Designing an antibody Fv against a nonstructural protein

The binder covers a patch of a nonstructural protein made of a charged helix, a strand bearing hydrophobic side chains, and a short helix leading into a loop. Every structure and outcome here is computed, and none has been tested in the laboratory.

Target: MKVCYYSIKDNVSGHFGPLVSAINDDVAKREIRSLVSLPDSPFSKYPADYDLYYLGELNDETGTFESDVSFICSLVTVKPLEVIKFEKSDVSDTVQQ

Starting binder: VH: EVKLHQSGAELVNPGASVKISCKAPGYDLTDFAIEWVKQRPGHGLEWIGEIDPGEGLTNYNEKFKDKATFTADTSSNTAYMQLSSLTSDDSAVYYCAKETTQYWGQGTTVTVSS VL: DIELTQSPSSMYASLGERVTITCKASQDVYKAFNWFQQKPGKSPKTLIYHSSKLQDGVPSRFSGSGSGQDYSLIISSLEFEDMGIYYCLQDALYPATFGGGTKLELK

Co-folded model of the target and the binder:
Amino acid sequence: MKVCYYSIKDNVSGHFGPLVSAINDDVAKREIRSLVSLPDSPFSKYPADYDLYYLGELNDETGTFESDVSFICSLVTVKPLEVIKFEKSDVSDTVQQ
Amino acid sequence: EVKLHQSGAELVNPGASVKISCKAPGYDLTDFAIEWVKQRPGHGLEWIGEIDPGEGLTNYNEKFKDKATFTADTSSNTAYMQLSSLTSDDSAVYYCAKETTQYWGQGTTVTVSS
Amino acid sequence: DIELTQSPSSMYASLGERVTITCKASQDVYKAFNWFQQKPGKSPKTLIYHSSKLQDGVPSRFSGSGSGQDYSLIISSLEFEDMGIYYCLQDALYPATFGGGTKLELK
């Protein structure tokens, strides 16, 4: 299985934050979306100071890590959560619609 | 290689509805968002919105909020867009795409008879 | 909605020529910017994402650059297969929006 690793870079300090594991950029953005939605976090207050980076991927069969540090997006562009409009009324009992 | 496969062309009457499917064989639909795009000659390209089945989220372009409805069936790994109350303005090619429009489906032509 | 002003709307170019297509956003889009090519009767093919990242399988003669409101697609040496229509796209803010396209024809 492919597992990718990401980090938020603080452009003011130049430091990369803790690792975030995800299988792709969209899943990584989900994890970050919750952080930018917190009302008092630095990510919600100063999203333009932070960038999401891809760092590399782990091959879980060989244990090898292939690093590739590359820019993904500014946290400004990580759009906040919208209230569910998911059309699953026929197949899901867990979402109120 | 990432491939998105859409359902075939539709010829429909005004006022009817149509449901377009989008599949991503070899990929789990809960691992990414699916976006929908309309292309019409003289009107360019328009983003209709997106569905994230893993999060249970949808985001609609306000222009299409009363026109398009997104659903997904994770057991069949298929995303759907339903277009309702069809008019000639809805005649277009519709694309699904994933990963911030990095990968595109082949398109589905919808023709609304006048 | 963010408007993307793409230039030129059409152009003719010779084989081997350097081609530059530009796109200006009505506000900062934070490099959330893609370029794609569409040939007649075909689906779009993404060339560049995140302003400057080359999509897998796209020739290295394609490159992208830009930040803020101003973005460019460059073809370093035009080939026969590069004819088609080129579009820009921003995915920074909802709704995502597209440029009007640039039709590239062989001289």
């Amino acid at each position: 299985m492919k597992v990718c690793y990401y980090s938020i870079k603080d452009n003011v300090s130049g430091h990369f934050g803790p690792l975030v594991s995800a299988i792709n950029d969209d899943v990584a953005k989900r994890e970050i979306r919750s952080l930018v939605s917190l009302p008092d976090s630095p990510f919600s207050k100063y999203p333009a100071d932070y960038d999401l980076y891809y760092l590399g991927e782990l091959n879980d069969e060989t244990g090898t890590f292939e690093s590739d540090v590359s820019f993904i997006c500014s946290l400004v562009t990580v759009k906040p959560l919208e209230v569910i409009k998911f059309e699953k009324s026929d197949v899901s009992d867990t979402v109120q619609q | 290689e990432v491939k998105l496969h859409q359902s075939g062309a539709e010829l429909v009457n005004p006022g009817a509805s149509v449901k377009i499917s989008c599949k991503a064989p070899g990929y789990d639909l809960t691992d990414f968002a699916i976006e929908w795009v309309k292309q019409r000659p003289g009107h360019g390209l328009e983003w209709i919105g997106e569905i994230d089945p893993g999060e249970g989220l949808t985001n609609y372009n306000e222009k299409f909020k009363d026109k398009a409805t997104f659903t997904a069936d994770t057991s069949s790994n298929t995303a759907y867009m339903q277009l309702s109350s069809l008019t000639s303005d809805d005649s277009a090619v519709y694309y699904c795409a994933k990963e911030t429009t990095q990968y595109w489906g082949q398109g589905t032509t919808v023709t609304v008879s006048s | 909605d963010i408007e993307l002003t793409q230039s030129p709307s059409s152009m003719y170019a010779s084989l081997g020529e350097r081609v530059t297509i530009t796109c200006k956003a009505s506000q900062d889009v934070y490099k959330a910017f893609n370029w794609f090519q569409q040939k007649p009767g075909k689906s779009p093919k993404t060339l560049i994402y995140h302003s400057s990242k080359l999509q897998d399988g796209v020739p290295s003669r394609f490159s992208g650059s830009g930040s803020g409101q101003d973005y460019s697609l460059i073809i370093s040496s035009l080939e026969f297969e590069d004819m088609g229509i080129y579009y820009c796209l921003q995915d920074a803010l909802y709704p995502a929006t597209f440029g009007g396209g640039t039709k590239l024809e062989l001289k």

H: and L: mark the binder's heavy and light chains, each numbered sequentially; unprefixed residues are the target's. Each design is compared with the parent sequence, the best so far, and its edits are dropped unless stated otherwise.

What does L:Y94Q do in CDR-L3?

Result: Predicted binding is about the same. L:Tyr94 lies against Lys79, whereas glutamine finds no lasting partner. The binder shifts and L:Asp91 loses its hydrogen bond and salt bridge to Lys79, suggesting that these contacts contribute little here.

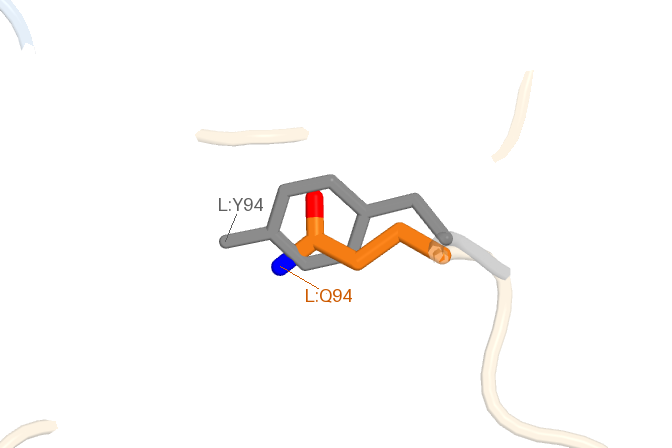
L:Y94Q, with the old binder laid onto the new pose, the old side chain gray and the new orange; target residues, blue in other close-ups, are too distant to appear. Each close-up shows one of several predicted models, with close polar atoms joined by dashes; the text goes by what most predictions agree on, which may be fewer bonds.

How does L:H50I fare in CDR-L2?

Result: It greatly outperforms the parent sequence in silico and replaces it. L:His50 touches Ile72, while isoleucine also reaches Phe71. In the shifted pose, L:Lys53 gains a hydrogen bond to the Phe71 backbone. A branched, nonpolar side chain probably fits this hydrophobic strand better than a polar ring.

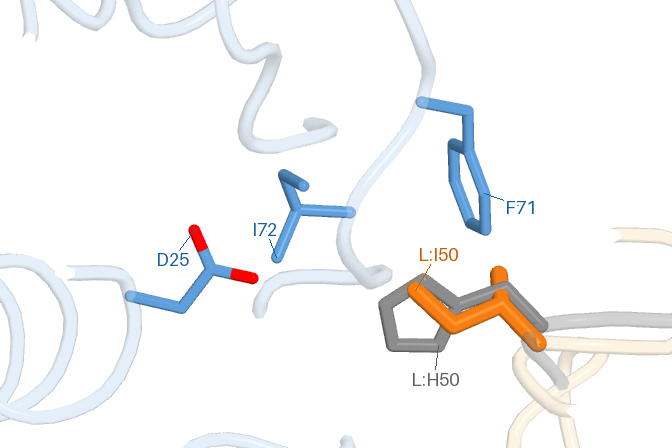
L:H50I beside Asp25, Phe71 and Ile72.

What happens with H:A33F in CDR-H1 and H:T100D in CDR-H3?

Result: Predicted binding is stronger, and both edits are kept. As the pose adjusts, H:Phe33 retains alanine's backbone hydrogen bond to Asp26 and adds packing against Asp26 and Arg33. H:Thr100 only grazes Lys29, but aspartate forms a salt bridge with it, despite sitting near the similarly charged Asp26. Either edit, or both, could supply the gain.

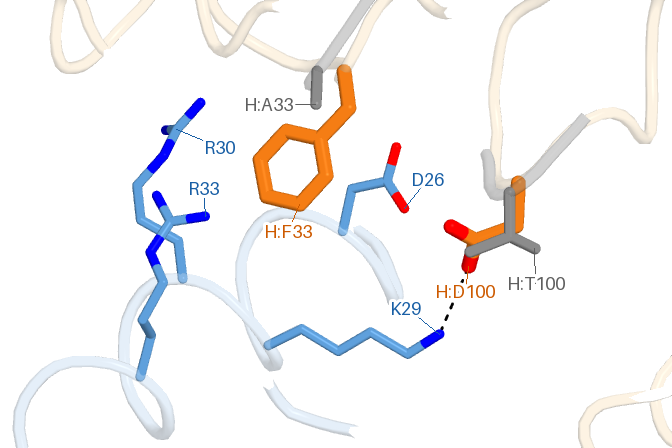
H:A33F and H:T100D with Asp26, Lys29, Arg30 and Arg33.

What about L:I50H together with L:L93M in CDR-L3?

Result: This design underperforms by a wide margin in silico. L:His50 hydrogen-bonds to the Ile72 backbone but leaves Phe71, while L:Lys53 loses its bond to Phe71 and L:Asp91 its salt bridge to Lys79. Methionine, like leucine, merely brushes Val76 and Lys79, so the return to histidine is the likelier cause.

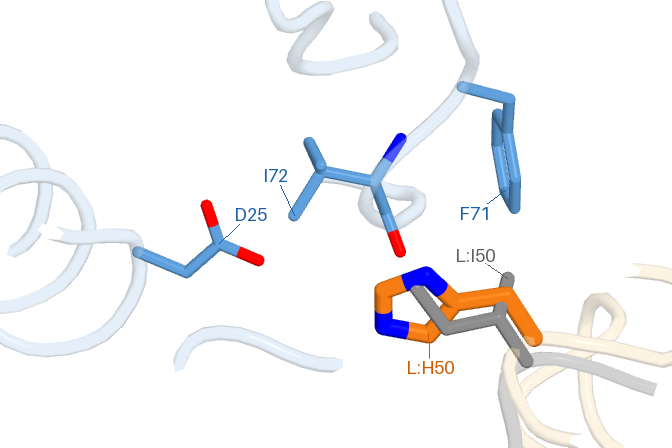
L:I50H beside Asp25, Phe71 and Ile72.

How does H:E55Y fare in CDR-H2?

Result: It is on a par with the parent sequence in silico. Glutamate and tyrosine both rest against Arg30, so a negative charge seems unnecessary at this position. L:Asp91 loses its backbone hydrogen bond to Lys79.

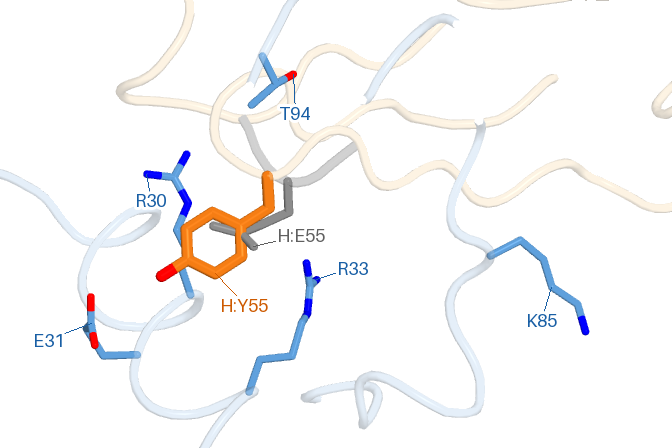
H:E55Y with Arg30, Glu31, Arg33 and Lys85.

What follows from H:N59T in CDR-H2, L:K31M in CDR-L1, and L:I50L and L:K53T in CDR-L2?

Result: Predicted binding is far weaker, and the binder cannot be placed reliably. In the parent sequence, H:Asn59 touches Glu82, while the edited light-chain residues hold the strand from Ser70 to Ile72. Disturbing that cluster may be responsible, but no single edit can be blamed.

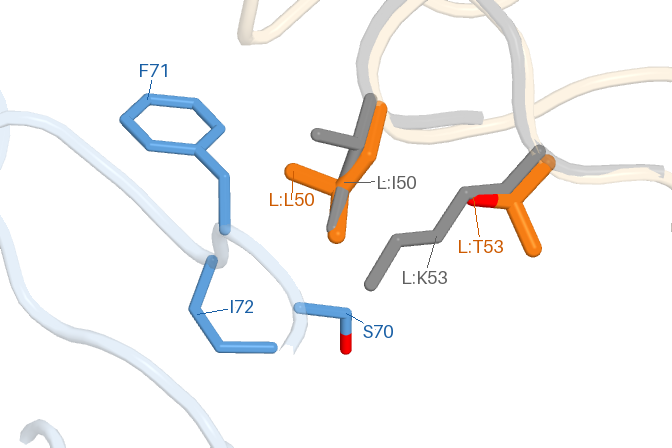
L:I50L and L:K53T laid onto the parent pose, near Ser70, Phe71 and Ile72.

What do H:F32R and H:F33Q do in CDR-H1?

Result: The pair underperforms in silico. H:Phe32 scarcely meets Asp26 and Arg30, and arginine settles against Asn24 instead. H:Gln33 gives up the backbone hydrogen bond to Asp26 and most of the packing against Asp26 and Arg33. Those losses may outweigh gains elsewhere, including a salt bridge from H:Glu55 to Arg30.

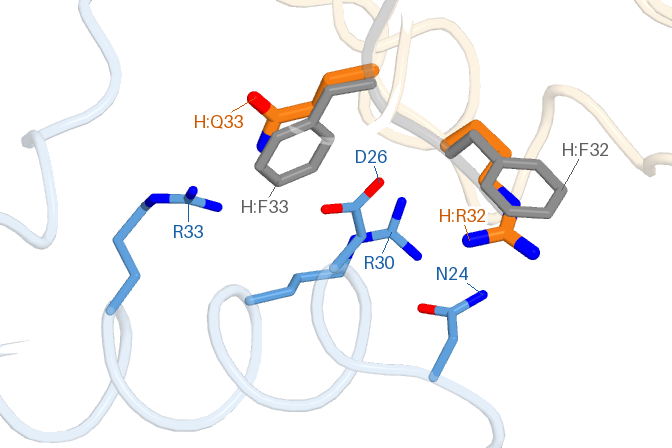
H:F32R and H:F33Q with Asn24, Asp26, Arg30 and Arg33.

How does H:N59Y combine with L:Y94F?

Result: Predicted binding is weaker. H:Tyr59 trades asparagine's contact with Glu82 for packing against Lys79 and a hydrogen bond to the Pro80 backbone. Lys79 gains a salt bridge with H:Glu50, but loses its hydrogen bond with L:Asp91 and most of its contact with the ring at L:94. This mixed exchange does not clearly explain the decline.

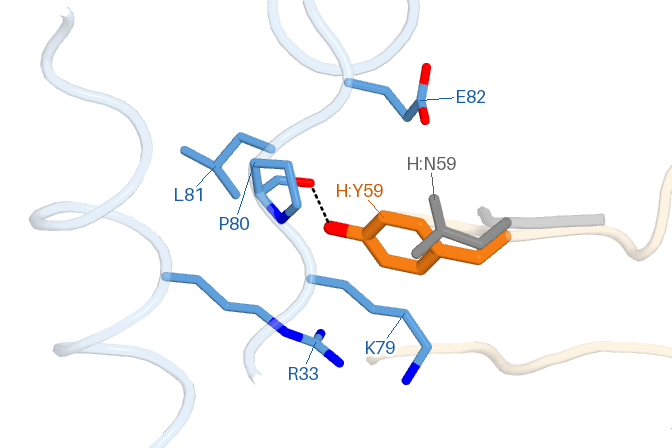
H:N59Y with Lys79, Pro80, Leu81 and Glu82.

What happens with H:D31Y in CDR-H1 and H:E55Y?

Result: Performance in silico is essentially unchanged. H:Tyr31 keeps aspartate's contact with Ile23 and backbone hydrogen bond to Asn24, and also reaches Val27. H:Tyr55 touches Leu81 as well as Arg30, and the shifted pose pairs H:Glu50 with Arg33. Extra contacts evidently need not improve the prediction.

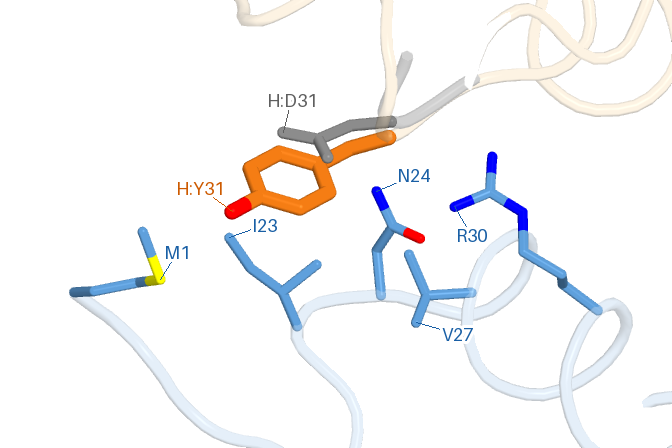
H:D31Y with Ile23, Asn24, Val27 and Arg30.

What about H:D31W, H:E55Y, H:N59A and L:L93F together?

Result: The design outperforms in silico and becomes the parent sequence. H:Trp31 preserves the contacts with Ile23 and Asn24, H:Tyr55 stays against Arg30, and H:Ala59 lets go of Glu82. L:Phe93 presses against Val76, which leucine hardly reaches. The pose moves, with H:Glu50 gaining a salt bridge to Arg33 and L:Asp91 losing its own to Lys79. Larger rings may bury more nonpolar surface, though the credit cannot be divided.

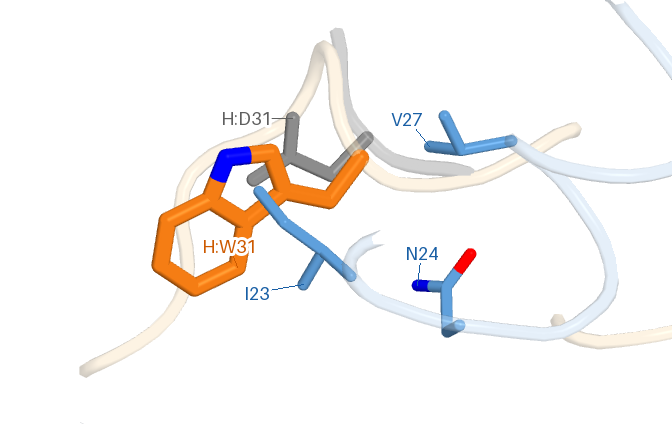
H:D31W beside Ile23, Asn24 and Val27.

What does restoring the starting residues through H:F33A and L:I50H do?

Result: Weaker binding is predicted. In the altered pose, H:Ala33 has no stable hold on Asp26 or Arg33, and L:His50 keeps Ile72 but not Phe71. The salt bridge from H:Glu50 to Arg33 also breaks. New contacts from H:Trp31 and H:Phe32 apparently fail to make up for these losses.

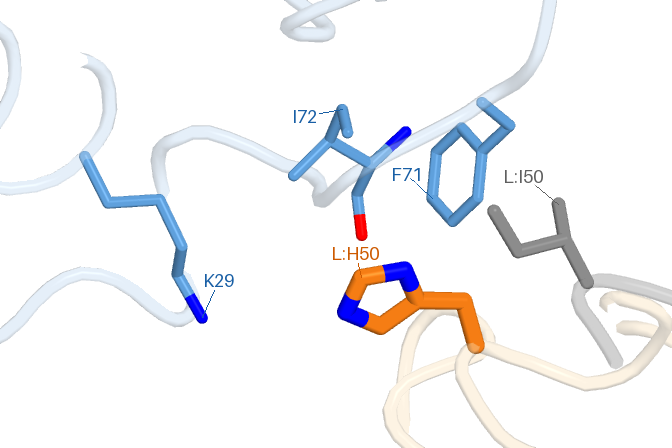
L:I50H with Lys29, Phe71 and Ile72.

How does H:G54S fare in CDR-H2?

Result: Predicted binding holds about level. Serine lies against Arg30, which glycine only skims, and H:Thr58 gains a hydrogen bond to the Lys85 backbone. There seems to be room for a small side chain, but little benefit.

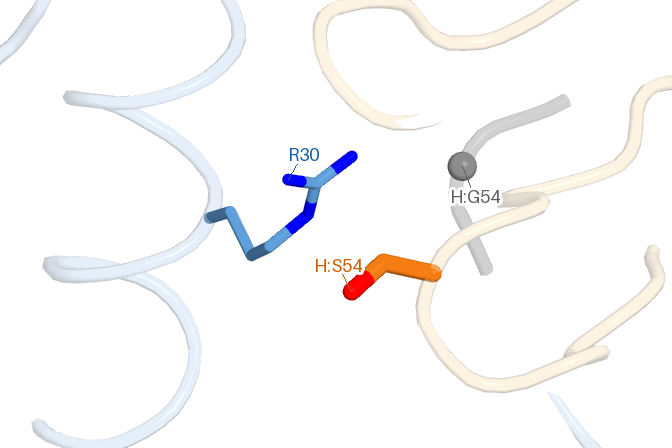
H:G54S beside Arg30.

What is the effect of L:I50Y?

Result: It underperforms the parent sequence in silico. Tyrosine still covers Phe71 and Ile72 and adds a hydrogen bond to Asp25, but the binder moves and L:Lys53 loses its bond to the Phe71 backbone. The bulkier ring may keep the loop from seating well on the strand.

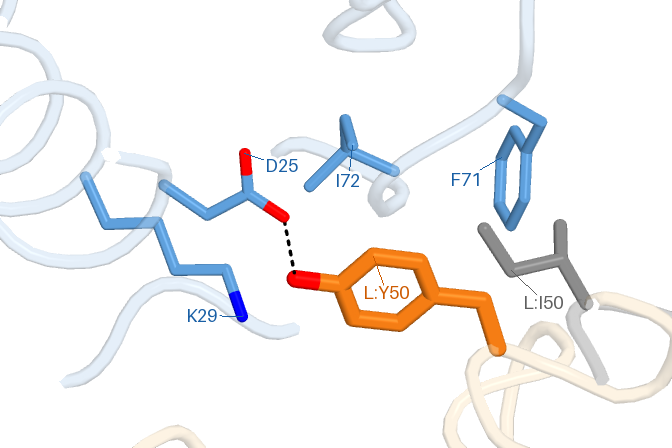
L:I50Y with Asp25, Lys29, Phe71 and Ile72.

What do H:D52R in CDR-H2 and L:A92E in CDR-L3 do?

Result: Predicted binding is much weaker, with no trustworthy pose. The parent sequence has H:Asp52 salt-bridged to Arg30 and H:Ala92 tucked against Thr77. Arginine could repel Arg30 and glutamate could crowd Thr77, but neither is tested alone.

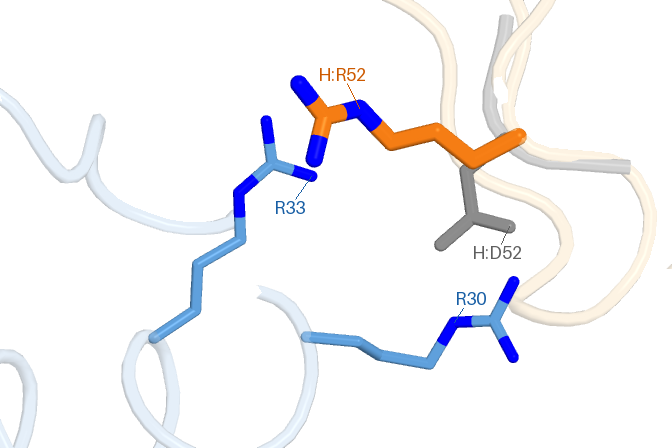
H:D52R laid onto the parent pose, near Arg30 and Arg33.

What happens with H:E99P in CDR-H3, L:Y30H in CDR-L1, L:K53R in CDR-L2 and L:D91K in CDR-L3?

Result: In silico, the combination underperforms. H:Pro99 loses glutamate's faint contact with Asp26, and L:Arg53 keeps the hydrogen bond to Phe71 but not to Ser70. L:His30 still covers Ser74, Val76 and Thr77, and L:Lys91 retains the backbone bond to Lys79, although it brings a like charge. The shifted pose also takes the H:Phe33 packing off Asp26. Which change matters most is unclear.

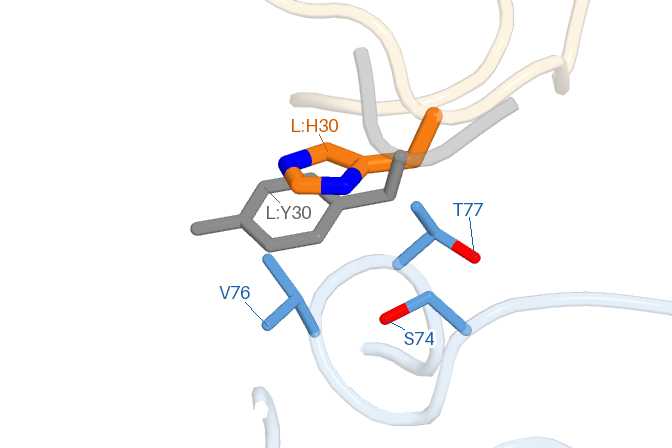
L:Y30H beside Ser74, Val76 and Thr77.

How does L:I50L combine with L:A92P?

Result: Far weaker binding is predicted. L:Leu50 touches Ile72 but misses Phe71, while proline, like alanine, meets Thr77. The binder shifts, and despite new contacts elsewhere, H:Trp31 and H:Phe33 lose their backbone bonds to Asn24 and Asp26. Leucine's different branching or proline's rigid backbone could be the cause.

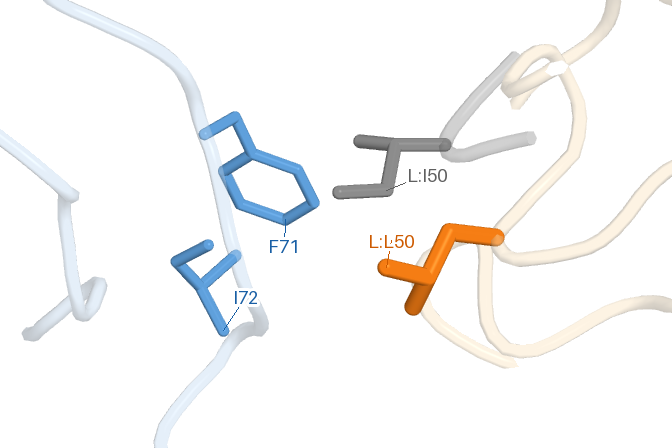
L:I50L beside Phe71 and Ile72.

What about H:D52N, L:Y30K, L:I50V and L:F93N?

Result: This design underperforms heavily in silico and yields no dependable pose. The edits remove the charge that pairs with Arg30, replace the rings around Val76, and shorten the side chain facing Phe71 and Ile72. Any of these could contribute.

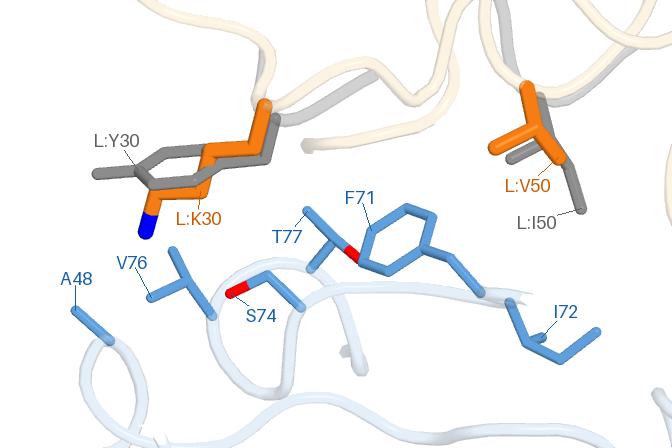
L:Y30K and L:I50V laid onto the parent pose, near Phe71, Ile72, Ser74, Val76 and Thr77.

The best design overall carries H:D31W, H:A33F, H:E55Y, H:N59A, H:T100D, L:H50I and L:L93F. It far outperforms the starting binder in silico, and its interface is predicted with confidence.

Final binder: VH: EVKLHQSGAELVNPGASVKISCKAPGYDLTWFFIEWVKQRPGHGLEWIGEIDPGYGLTAYNEKFKDKATFTADTSSNTAYMQLSSLTSDDSAVYYCAKEDTQYWGQGTTVTVSS VL: DIELTQSPSSMYASLGERVTITCKASQDVYKAFNWFQQKPGKSPKTLIYISSKLQDGVPSRFSGSGSGQDYSLIISSLEFEDMGIYYCLQDAFYPATFGGGTKLELK

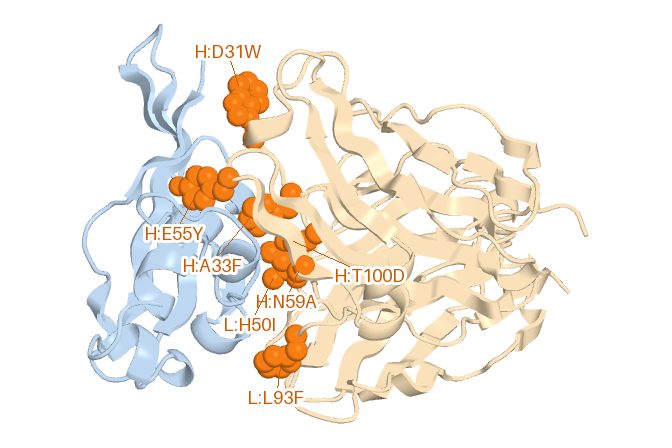
The final complex, with the target pale blue, the binder pale orange and the side chains that differ from the start as orange spheres.

What does this target want from a binder? The predictions most clearly favor isoleucine at L:50, fitted against Phe71 and Ile72, with L:Lys53 hydrogen-bonding to the same strand. Along the charged helix, they favor designs with an aromatic H:Phe33 and with acids facing the basic residues: H:Asp100 at Lys29, H:Asp52 at Arg30 and H:Glu50 at Arg33. The favored design also sets H:Trp31 against Ile23, the rings of L:Tyr30 and L:Phe93 against Val76, and a small L:Ala92 against Thr77. Apart from L:50, these preferences rest on modelled contacts and combined edits.

The predictions argue against histidine or tyrosine at L:50 and, less certainly, against leucine or valine there, removing the ring at H:33 or the acid at H:52, and placing glutamate or proline at L:92. They tolerate the substitutions tried alone at H:54, H:55 and L:94, and do not consistently reward extra contacts.